Minibinder variants against a bacterial DUF1697 protein

A methionine on one helix of the target, a bacterial DUF1697 domain-containing protein, stands out at this site, with side chains from the binder's first and third helices gathered around it. The site continues across nearby strands to a glycine-rich loop. The binder is a 65-residue, three-helix minibinder. Every structure here, like every gain, loss or tie, is a computed estimate and not a measurement.

Target sequence: MRWVVFLRAVNVGGANRCQPALIAKQLAKFGVVNIGAVGTFVVREDVSESALRTAIAKKLSFKCEIMICPARDIIKLASKDPFSRQPSGTDITRFVSVLHKRLRTLPSLPLSLPSNDDWLLKIIAIQGRFVLGLYRRQMKAITYLGKVEKIFGVAATTRNWNTIQKIVQILSKT

Starting binder: NKKELERIYKKKLEKIVEENFKTKDPEKKARLRKKFSKTVMDFRKKQKSEYMEKIIRLYKMALNL

In silico complex, binder last:
């Protein structure tokens, strides 16, 4: 089974620093491709989740949440075209927050912050471990982006949707 | 004083994020992320601040991190 890995909160603050590209190189036997600077990995070779988790954890000098997702779940998420009925434009960023675990209780959606027509961040869908939303590219919206974990009560890590699209492109070549 | 330094550096980091919001150029976005990291490192050499670490975390999310 192929995997996608999201590291939570690496290269943020002083204590949780690592070199994701070096980690991917050191895990080349699993066909690991690094995306970006904050620990996003596409794992192209067949490996167990537990072996993958152990191998990644050994490369880190600190504890962090290692969000390991089946690659097919990411492909399925993207294939549904989840933003097709949403506003678009240069002032809007589409994002996904990967939860550590599925929610026990799903909230009513869409969830707008603030809760009015002049929203700055809007959660539009939750599919398994994936929270999908939009935020307006303003400094005030950033405070809402930081509240996702508090809203859902589950550890999360966030990527822009373009990262998901890049993951799918890498997976389609294999 | 500590609060004044925090205000100065928060403003520097905000400006970097605002510049990132204005551009679609991937090369400029990469340069802005480097500038952000250098500014953060410079602040940390000068003081420890739990407040500023929360700000840094929020702004790194905005920079597609």
């Amino acid at each position: 089974m192929r995997w996608v890995v999201f590291l939570r909160a690496v290269n943020v603050g002083g204590a949780n620093r690592c070199q994701p590209a070096l980690i991917a190189k050191q895990l080349a036997k699993f066909g690991v491709v690094n995306i970006g600077a904050v620990g996003t990995f596409v794992v192209r070779e067949d490996v167990s989740e537990s072996a993958l988790r152990t191998a990644i954890a050994k490369k880190l000098s600190f504890k962090c949440e290692i969000m390991i997702c089946p690659a097919r779940d990411i492909i399925k998420l993207a294939s549904k075209d989840p933003f097709s009925r949403q506003p678009s434009g240069t002032d809007i960023t589409r994002f996904v927050s990967v939860l550590h675990k599925r929610l026990r209780t799903l909230p009513s959606l869409p969830l707008s912050l603030p809760s009015n027509d002049d929203w700055l961040l809007k959660i539009i869908a939750i599919q398994g471990r994936f929270v999908l939303g939009l935020y307006r590219r303003q400094m005030k919206a950033i405070t809402y982006l930081g509240k996702v974990e508090k809203i859902f009560g589950v550890a999360a890590t966030t990527r822009n949707w373009n990262t998901i699209q890049k993951i799918v492109q890498i997976l389609s070549k294999t | 004083n500590k609060k004044e330094l925090e205000r100065i550096y928060k403003k520097k980091l905000e400006k970097i994020v605002e510049e990132n919001f204005k551009t679609k150029d991937p090369e400029k976005k990469a340069r802005l992320r480097k500038k952000f990291s250098k500014t953060v490192m410079d602040f940390r050499k000068k003081q420890k601040s739990e407040y500023m670490e929360k700000i840094i975390r929020l702004y790194k999310m905005a920079l597609n991190l």

Each trial mutates the best design so far, called the reference, and is compared with it. The starting binder is the first reference.

Trial 1 is F21Q, in helix 1, where the phenylalanine rests against target R137, Q138 and I142. Scored against the target, the variant shows a large loss in predicted affinity. It cannot be placed reliably, so its contacts are unknown. A polar amide is probably a poor substitute for a ring lying against isoleucine and the aliphatic parts of its neighbours.

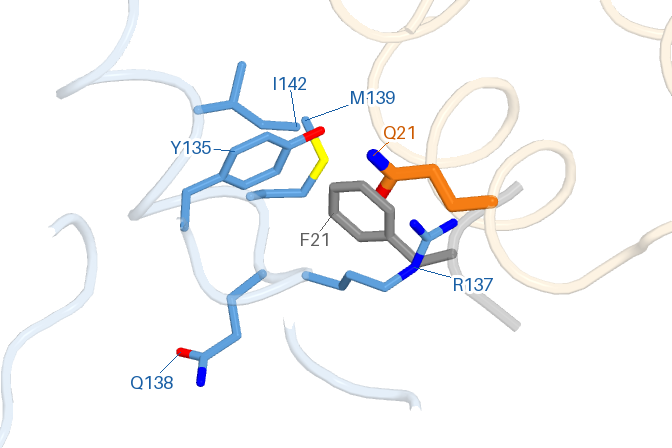
F21Q near target Y135, R137, Q138, M139 and I142, with the old side chain gray, the new one orange and target residues blue. In every panel, a dashed line is a polar contact in that particular model; the text goes by what most predictions agree on, which may be fewer bonds.

Trial 2, F21D+I56T, changes the same ring along with a helix 3 isoleucine that has no lasting target contact. Predicted binding goes down sharply, and no dependable pose emerges. Given trial 1, losing the ring could be enough, though the share of I56T is unknown.

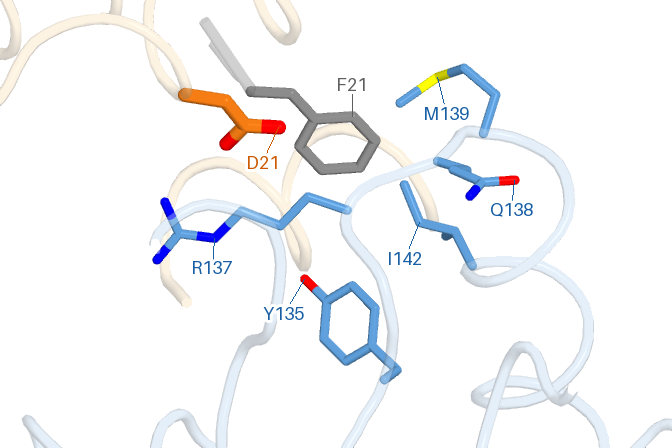
F21D beside target R137, Q138 and I142.

Trial 3, Q47A, shortens a binder loop residue that makes no consistent contact with the target. Computed affinity turns out essentially unchanged. The alanine finds no partner either, which suggests that this side chain contributes little.

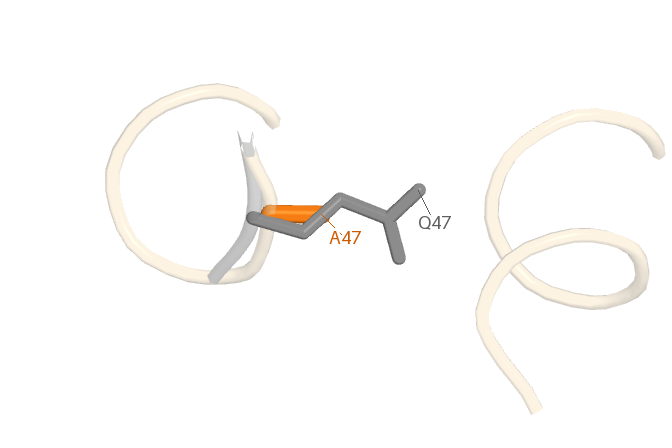
Q47A, with the old binder overlaid on the new pose and no target residue near enough to draw.

Trial 4 is A62F, in helix 3, where the alanine touches target I142. Set against the reference, the variant is predicted to bind more weakly. Its placement is uncertain; a space that suits a methyl group may be too tight for a phenyl ring.

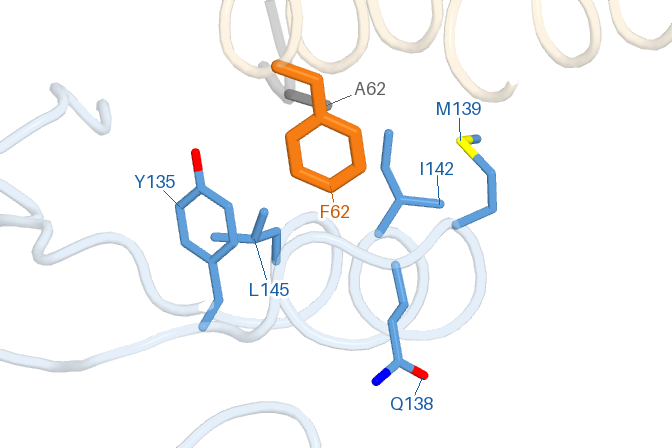
A62F among target Y135, M139, I142 and L145.

Trial 5, K48D, reverses the charge of a binder loop lysine with no steady partner. Per the model, it probably enhances recognition of the target. D48 hydrogen-bonds to the backbone of target G14, and binder K60 gains contact with target V38. A carboxylate can accept a bond from a backbone NH, as lysine's amine cannot, which may explain the gain. K48D joins the reference.

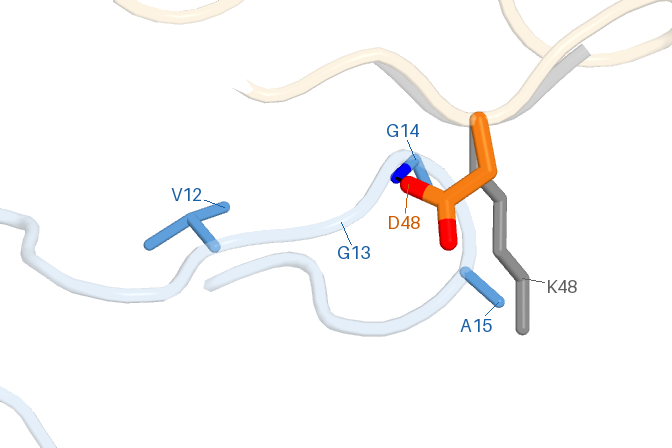
K48D by target V12, G13, G14 and A15, with the old binder overlaid on the new pose.

Trial 6 is D48K+M61L. D48 holds the bond to target G14, while M61, in helix 3, lies against target Y135, L145 and T158 and bonds through its backbone to N160. This binder is expected to bind about as avidly as the reference. K48 touches target G13, and L61 loses Y135 but adds packing against R159 and N160, keeping the backbone bond. Binder N20 also bonds to target R137. Since D48K undoes the earlier gain, the leucine may be compensating. Neither mutation is kept.

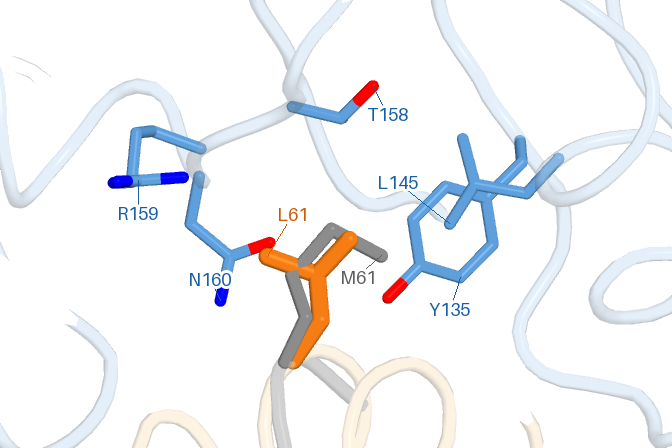
M61L with target Y135, L145, T158, R159 and N160.

Trial 7, E18L, replaces a helix 1 glutamate that leans on target M139. The variant registers a loss in modelled affinity. L18 still meets M139, but the pose shifts. Binder F21 trades target Q138 for Y135, binder R44 moves from target R17 to G13, and D48 loses its bond to target G14. The cost seems to lie in this rearrangement, though the contacts do not show why leucine causes it.

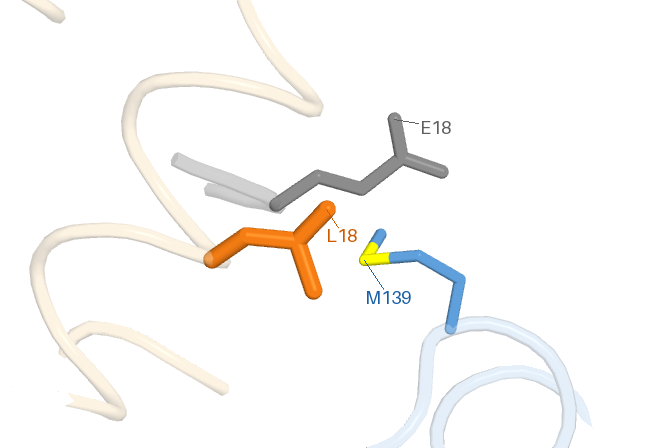
E18L next to target M139.

Trial 8 is V17W+M61T, changing a helix 1 valine that touches target M139 and the binder methionine beside target Y135, L145 and T158. Binding, as computed, falls steeply, and the binder has no trustworthy placement. Tryptophan may crowd M139, or threonine may be too polar for its surroundings; the two effects cannot be separated.

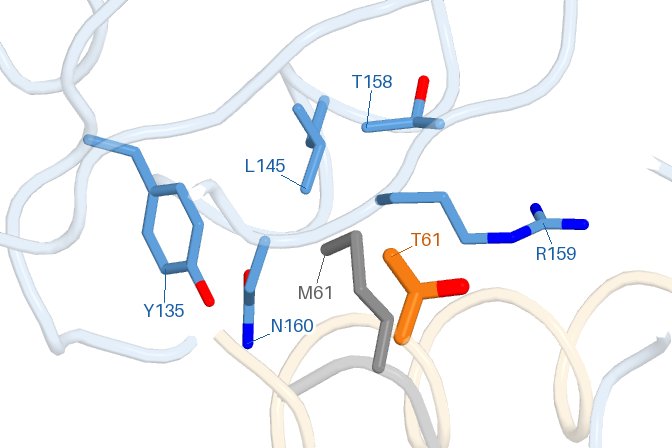
M61T near target Y135, L145, T158 and N160, with the variant overlaid on the earlier design's pose.

Trial 9, F21Y+L58H, adds a hydroxyl to the ring against target R137, Q138 and I142, and replaces a helix 3 leucine covering target L145 and G146. Predicted affinity turns out far lower, with no reliable pose. Both mutations bring polar groups to packing positions, and either could be responsible.

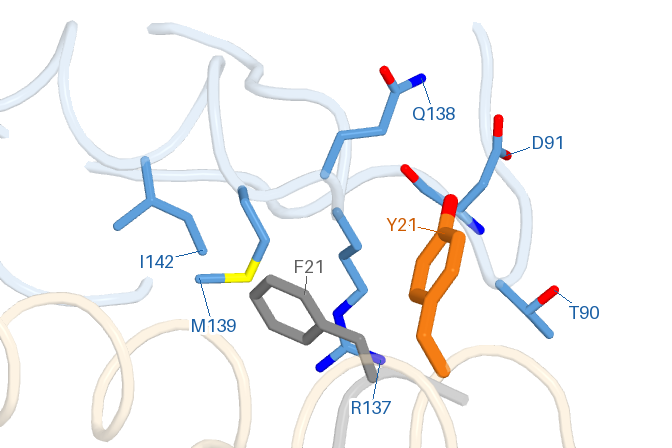
F21Y with target T90, D91, R137, Q138 and I142.

Trial 10 is M61V alone, at the position that contacts target Y135, L145, T158 and N160. Compared with the reference, the variant is modelled as binding tighter. V61 sits against T158 and R159, keeps the backbone bond to N160, and no longer reaches Y135 or L145. Binder R57 gains contact with target V38. A compact nonpolar side chain may let helix 3 settle better against the strands. M61V is carried forward.

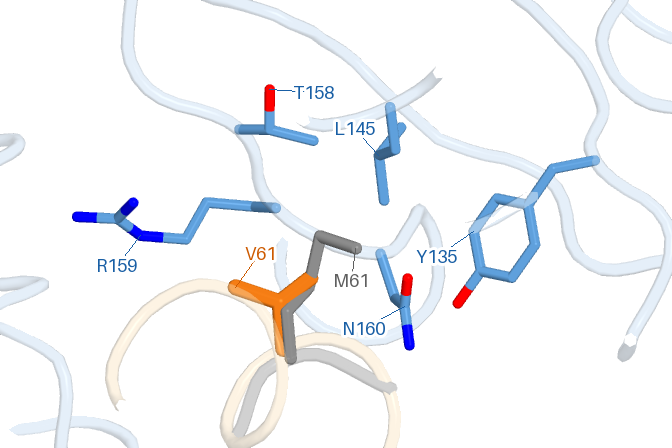
M61V among target Y135, L145, T158, R159 and N160.

Trial 11 is E50Q+R57E, both in helix 3. E50 touches target V12. R57 bonds to the backbone of target L7 and V38, rests on A9 and V38, and sits near the positive charge of R159. The model indicates that the pair probably improves recognition. Q50 now touches target V10, while E57 bonds to T157 and the A9 backbone and stays against V38. Binder K60 gains a bond to the target A37 backbone, although binder K54 comes near the like-charged target R8. Relief of repulsion with R159 is a plausible reason, but neither mutation is tested alone. Both enter the reference.

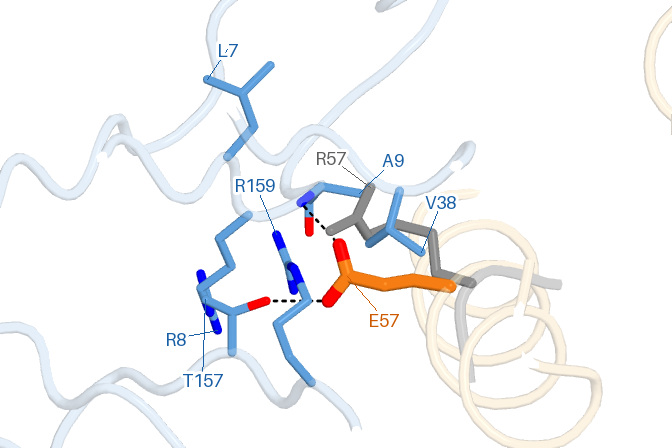
R57E with target L7, R8, A9, V38, T157 and R159.

Trial 12, E18T, returns to the glutamate on target M139. By prediction, this binder should hold the target about as avidly as the reference. The threonine only grazes M139, so close packing here appears dispensable, even though leucine was unfavourable. E18 stays.

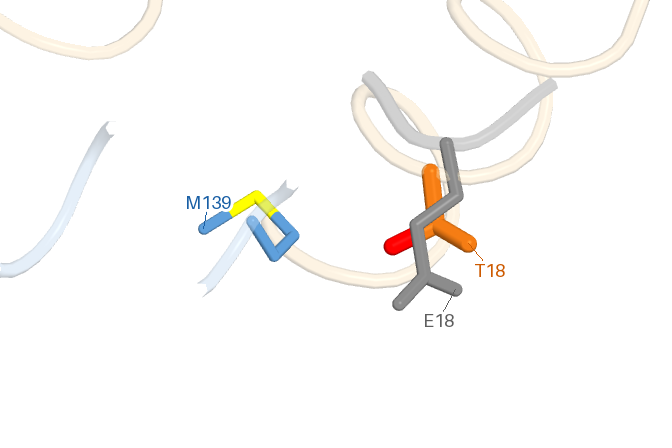
E18T beside target M139.

Trial 13, E14W, replaces another helix 1 glutamate resting on target M139. The variant scores a large loss in predicted affinity. W14 spreads over target R137, Q138, M139 and I142, and the pose shifts. Binder K10 reaches M139, but V17 and E18 lose it, and F21 loses target Q138. The bulky ring apparently makes its contacts at the expense of its neighbours' packing.

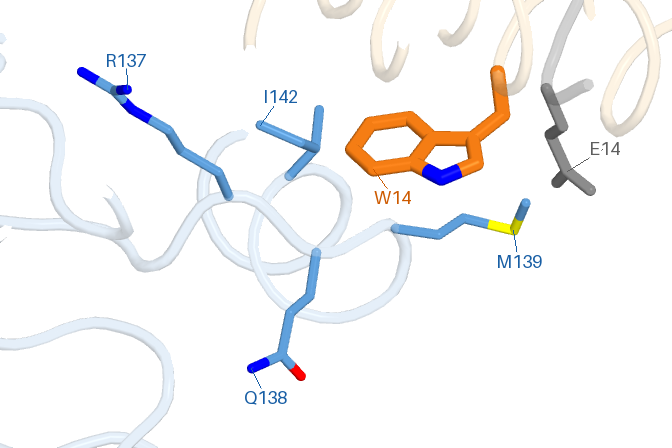
E14W with target R137, Q138, M139 and I142.

Trial 14, F21Q+R44D, replaces the ring on target R137, Q138 and I142 and a helix 2 arginine that lies against target R17 despite their shared charge. Modelled binding drops a long way, and no pose can be trusted. F21Q was very costly alone, so this says little about R44D.

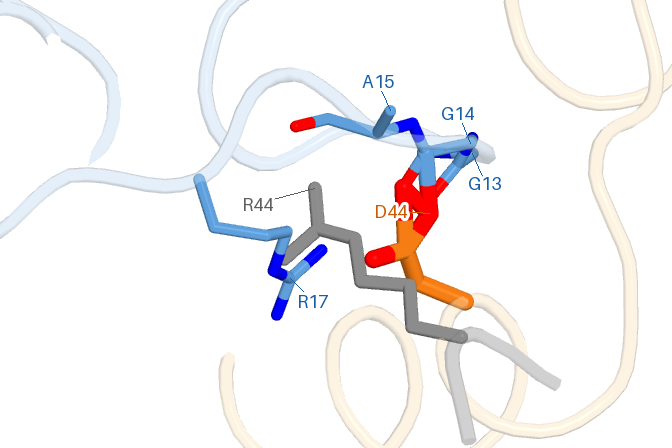
R44D near target G13, G14, A15 and R17.

Trial 15 is E53M, in helix 3, where the glutamate forms a salt bridge with target R17. Computed affinity comes out much lower. M53 lies against target V12, G13 and N16 in a shifted pose, with binder R44, I56 and E57 also gaining contacts on that loop. Binder E57 loses target V38, and K60 its bond to target A37. The added packing evidently does not make up for the charge pair, which may help position the helix.

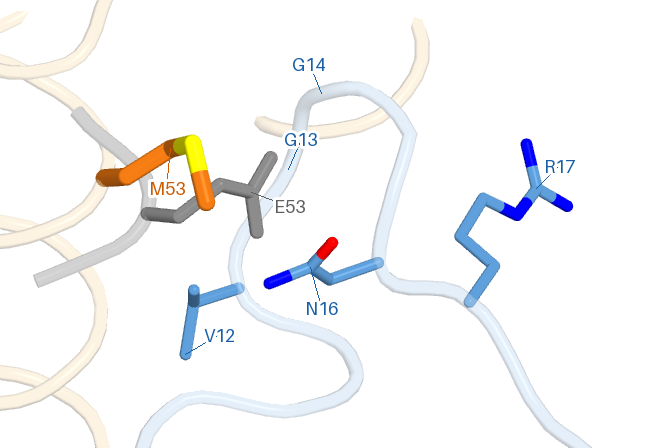
E53M with target V12, G13, G14, N16 and R17.

Trial 16, N64L, changes an asparagine in the binder's tail that hydrogen-bonds to target N160 and N162. Next to the reference, the variant is predicted to bind far more weakly. The binder adopts a different pose, with L64 against target V38. Leucine's side chain cannot form hydrogen bonds, so the tail probably loses its anchor.

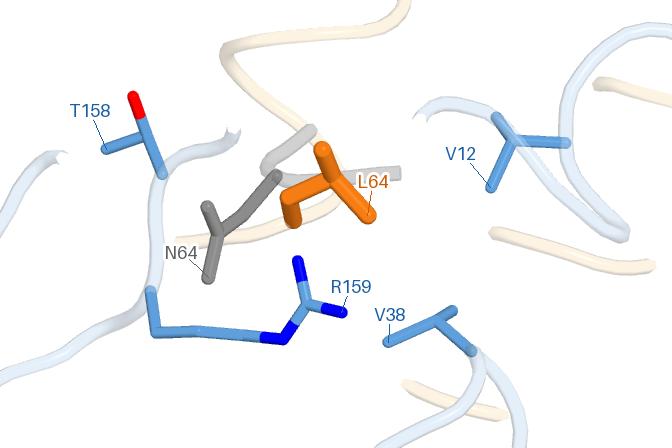
N64L near target V12, V38, T158 and R159, with the old binder overlaid on the new pose.

Trial 17 is R44E+K60F. R44 lies against target R17, and K60, in helix 3, bonds to the target A37 backbone and touches V38. According to the model, the pair probably impairs recognition severely. E44 touches target G13 and bonds to the G14 backbone without pairing with R17, while F60 meets target N11, V12 and V38. The pose shifts, and binder E57 loses target V38 and T157. That disruption may be the cost, but it cannot be assigned to one mutation.

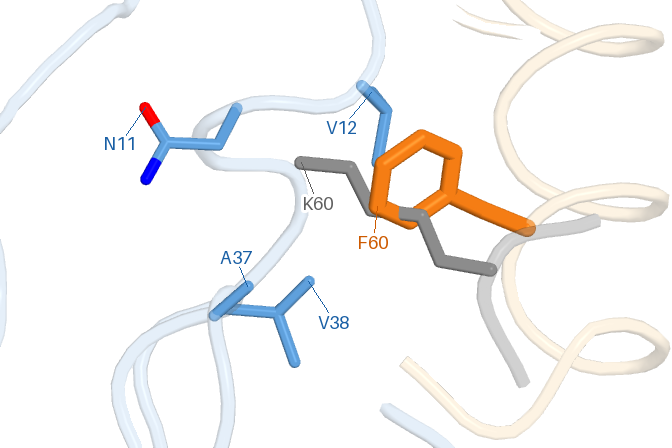
K60F with target N11, V12, A37 and V38.

Trial 18, Q47K, changes the binder loop glutamine, which in this reference just brushes target R17. The variant is expected to bind about as avidly as the reference. The lysine has no stable contact, suggesting, as alanine did, a tolerant position. Q47 stays.

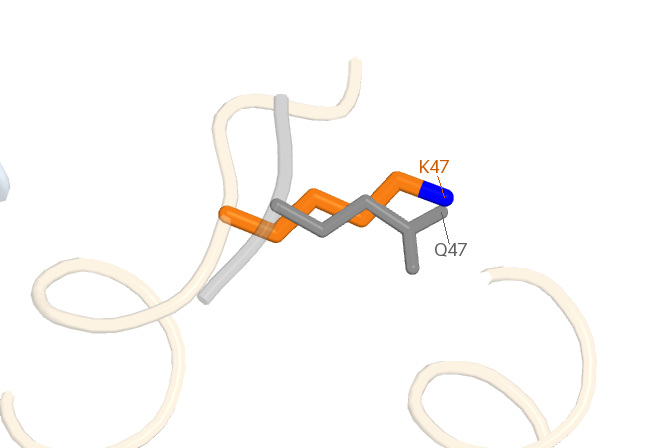
Q47K, with no target residue close enough to show.

The best design overall is the trial 11 variant, which carries K48D+E50Q+R57E+M61V. It is predicted to bind far better than the start, and its interface is modelled with confidence.

Final binder: NKKELERIYKKKLEKIVEENFKTKDPEKKARLRKKFSKTVMDFRKKQDSQYMEKIIELYKVALNL

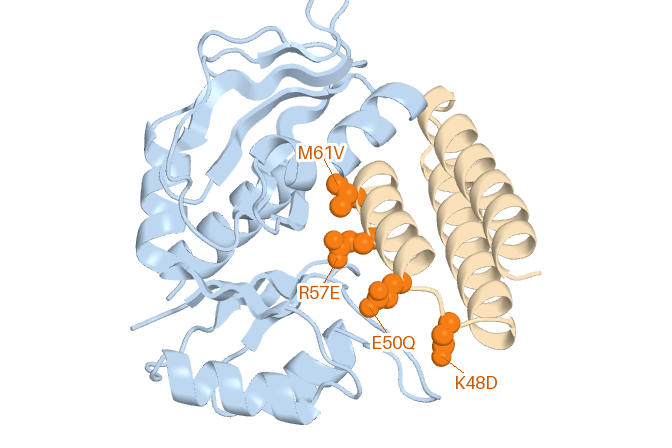
The final complex, with the target pale blue, the binder pale orange and side chains that differ from the start as orange spheres.

The predictions favor a binder that fits closely around target M139, I142 and L145. That means phenylalanine at binder position 21 and a small residue at 62, with E14, V17, L58 and Y59 completing the packing. Along the target's strands they favor a compact nonpolar side chain at 61, valine being the best tried, and asparagine at 64 to bond with target N160 and N162. Near the glycine-rich loop they favor acidic residues at 48 and 53, both paired with target R17 in the final design. Glutamine at 50 and glutamate at 57 are favored as a pair, with K60 alongside bonding to the target backbone. Position 47 looks permissive, and 18 accepts threonine but fares worse with leucine. The changes to avoid are polar replacements at 21, large aromatics at 14 or 62, and nonpolar residues that give up the salt bridge at 53 or the hydrogen bonds at 64.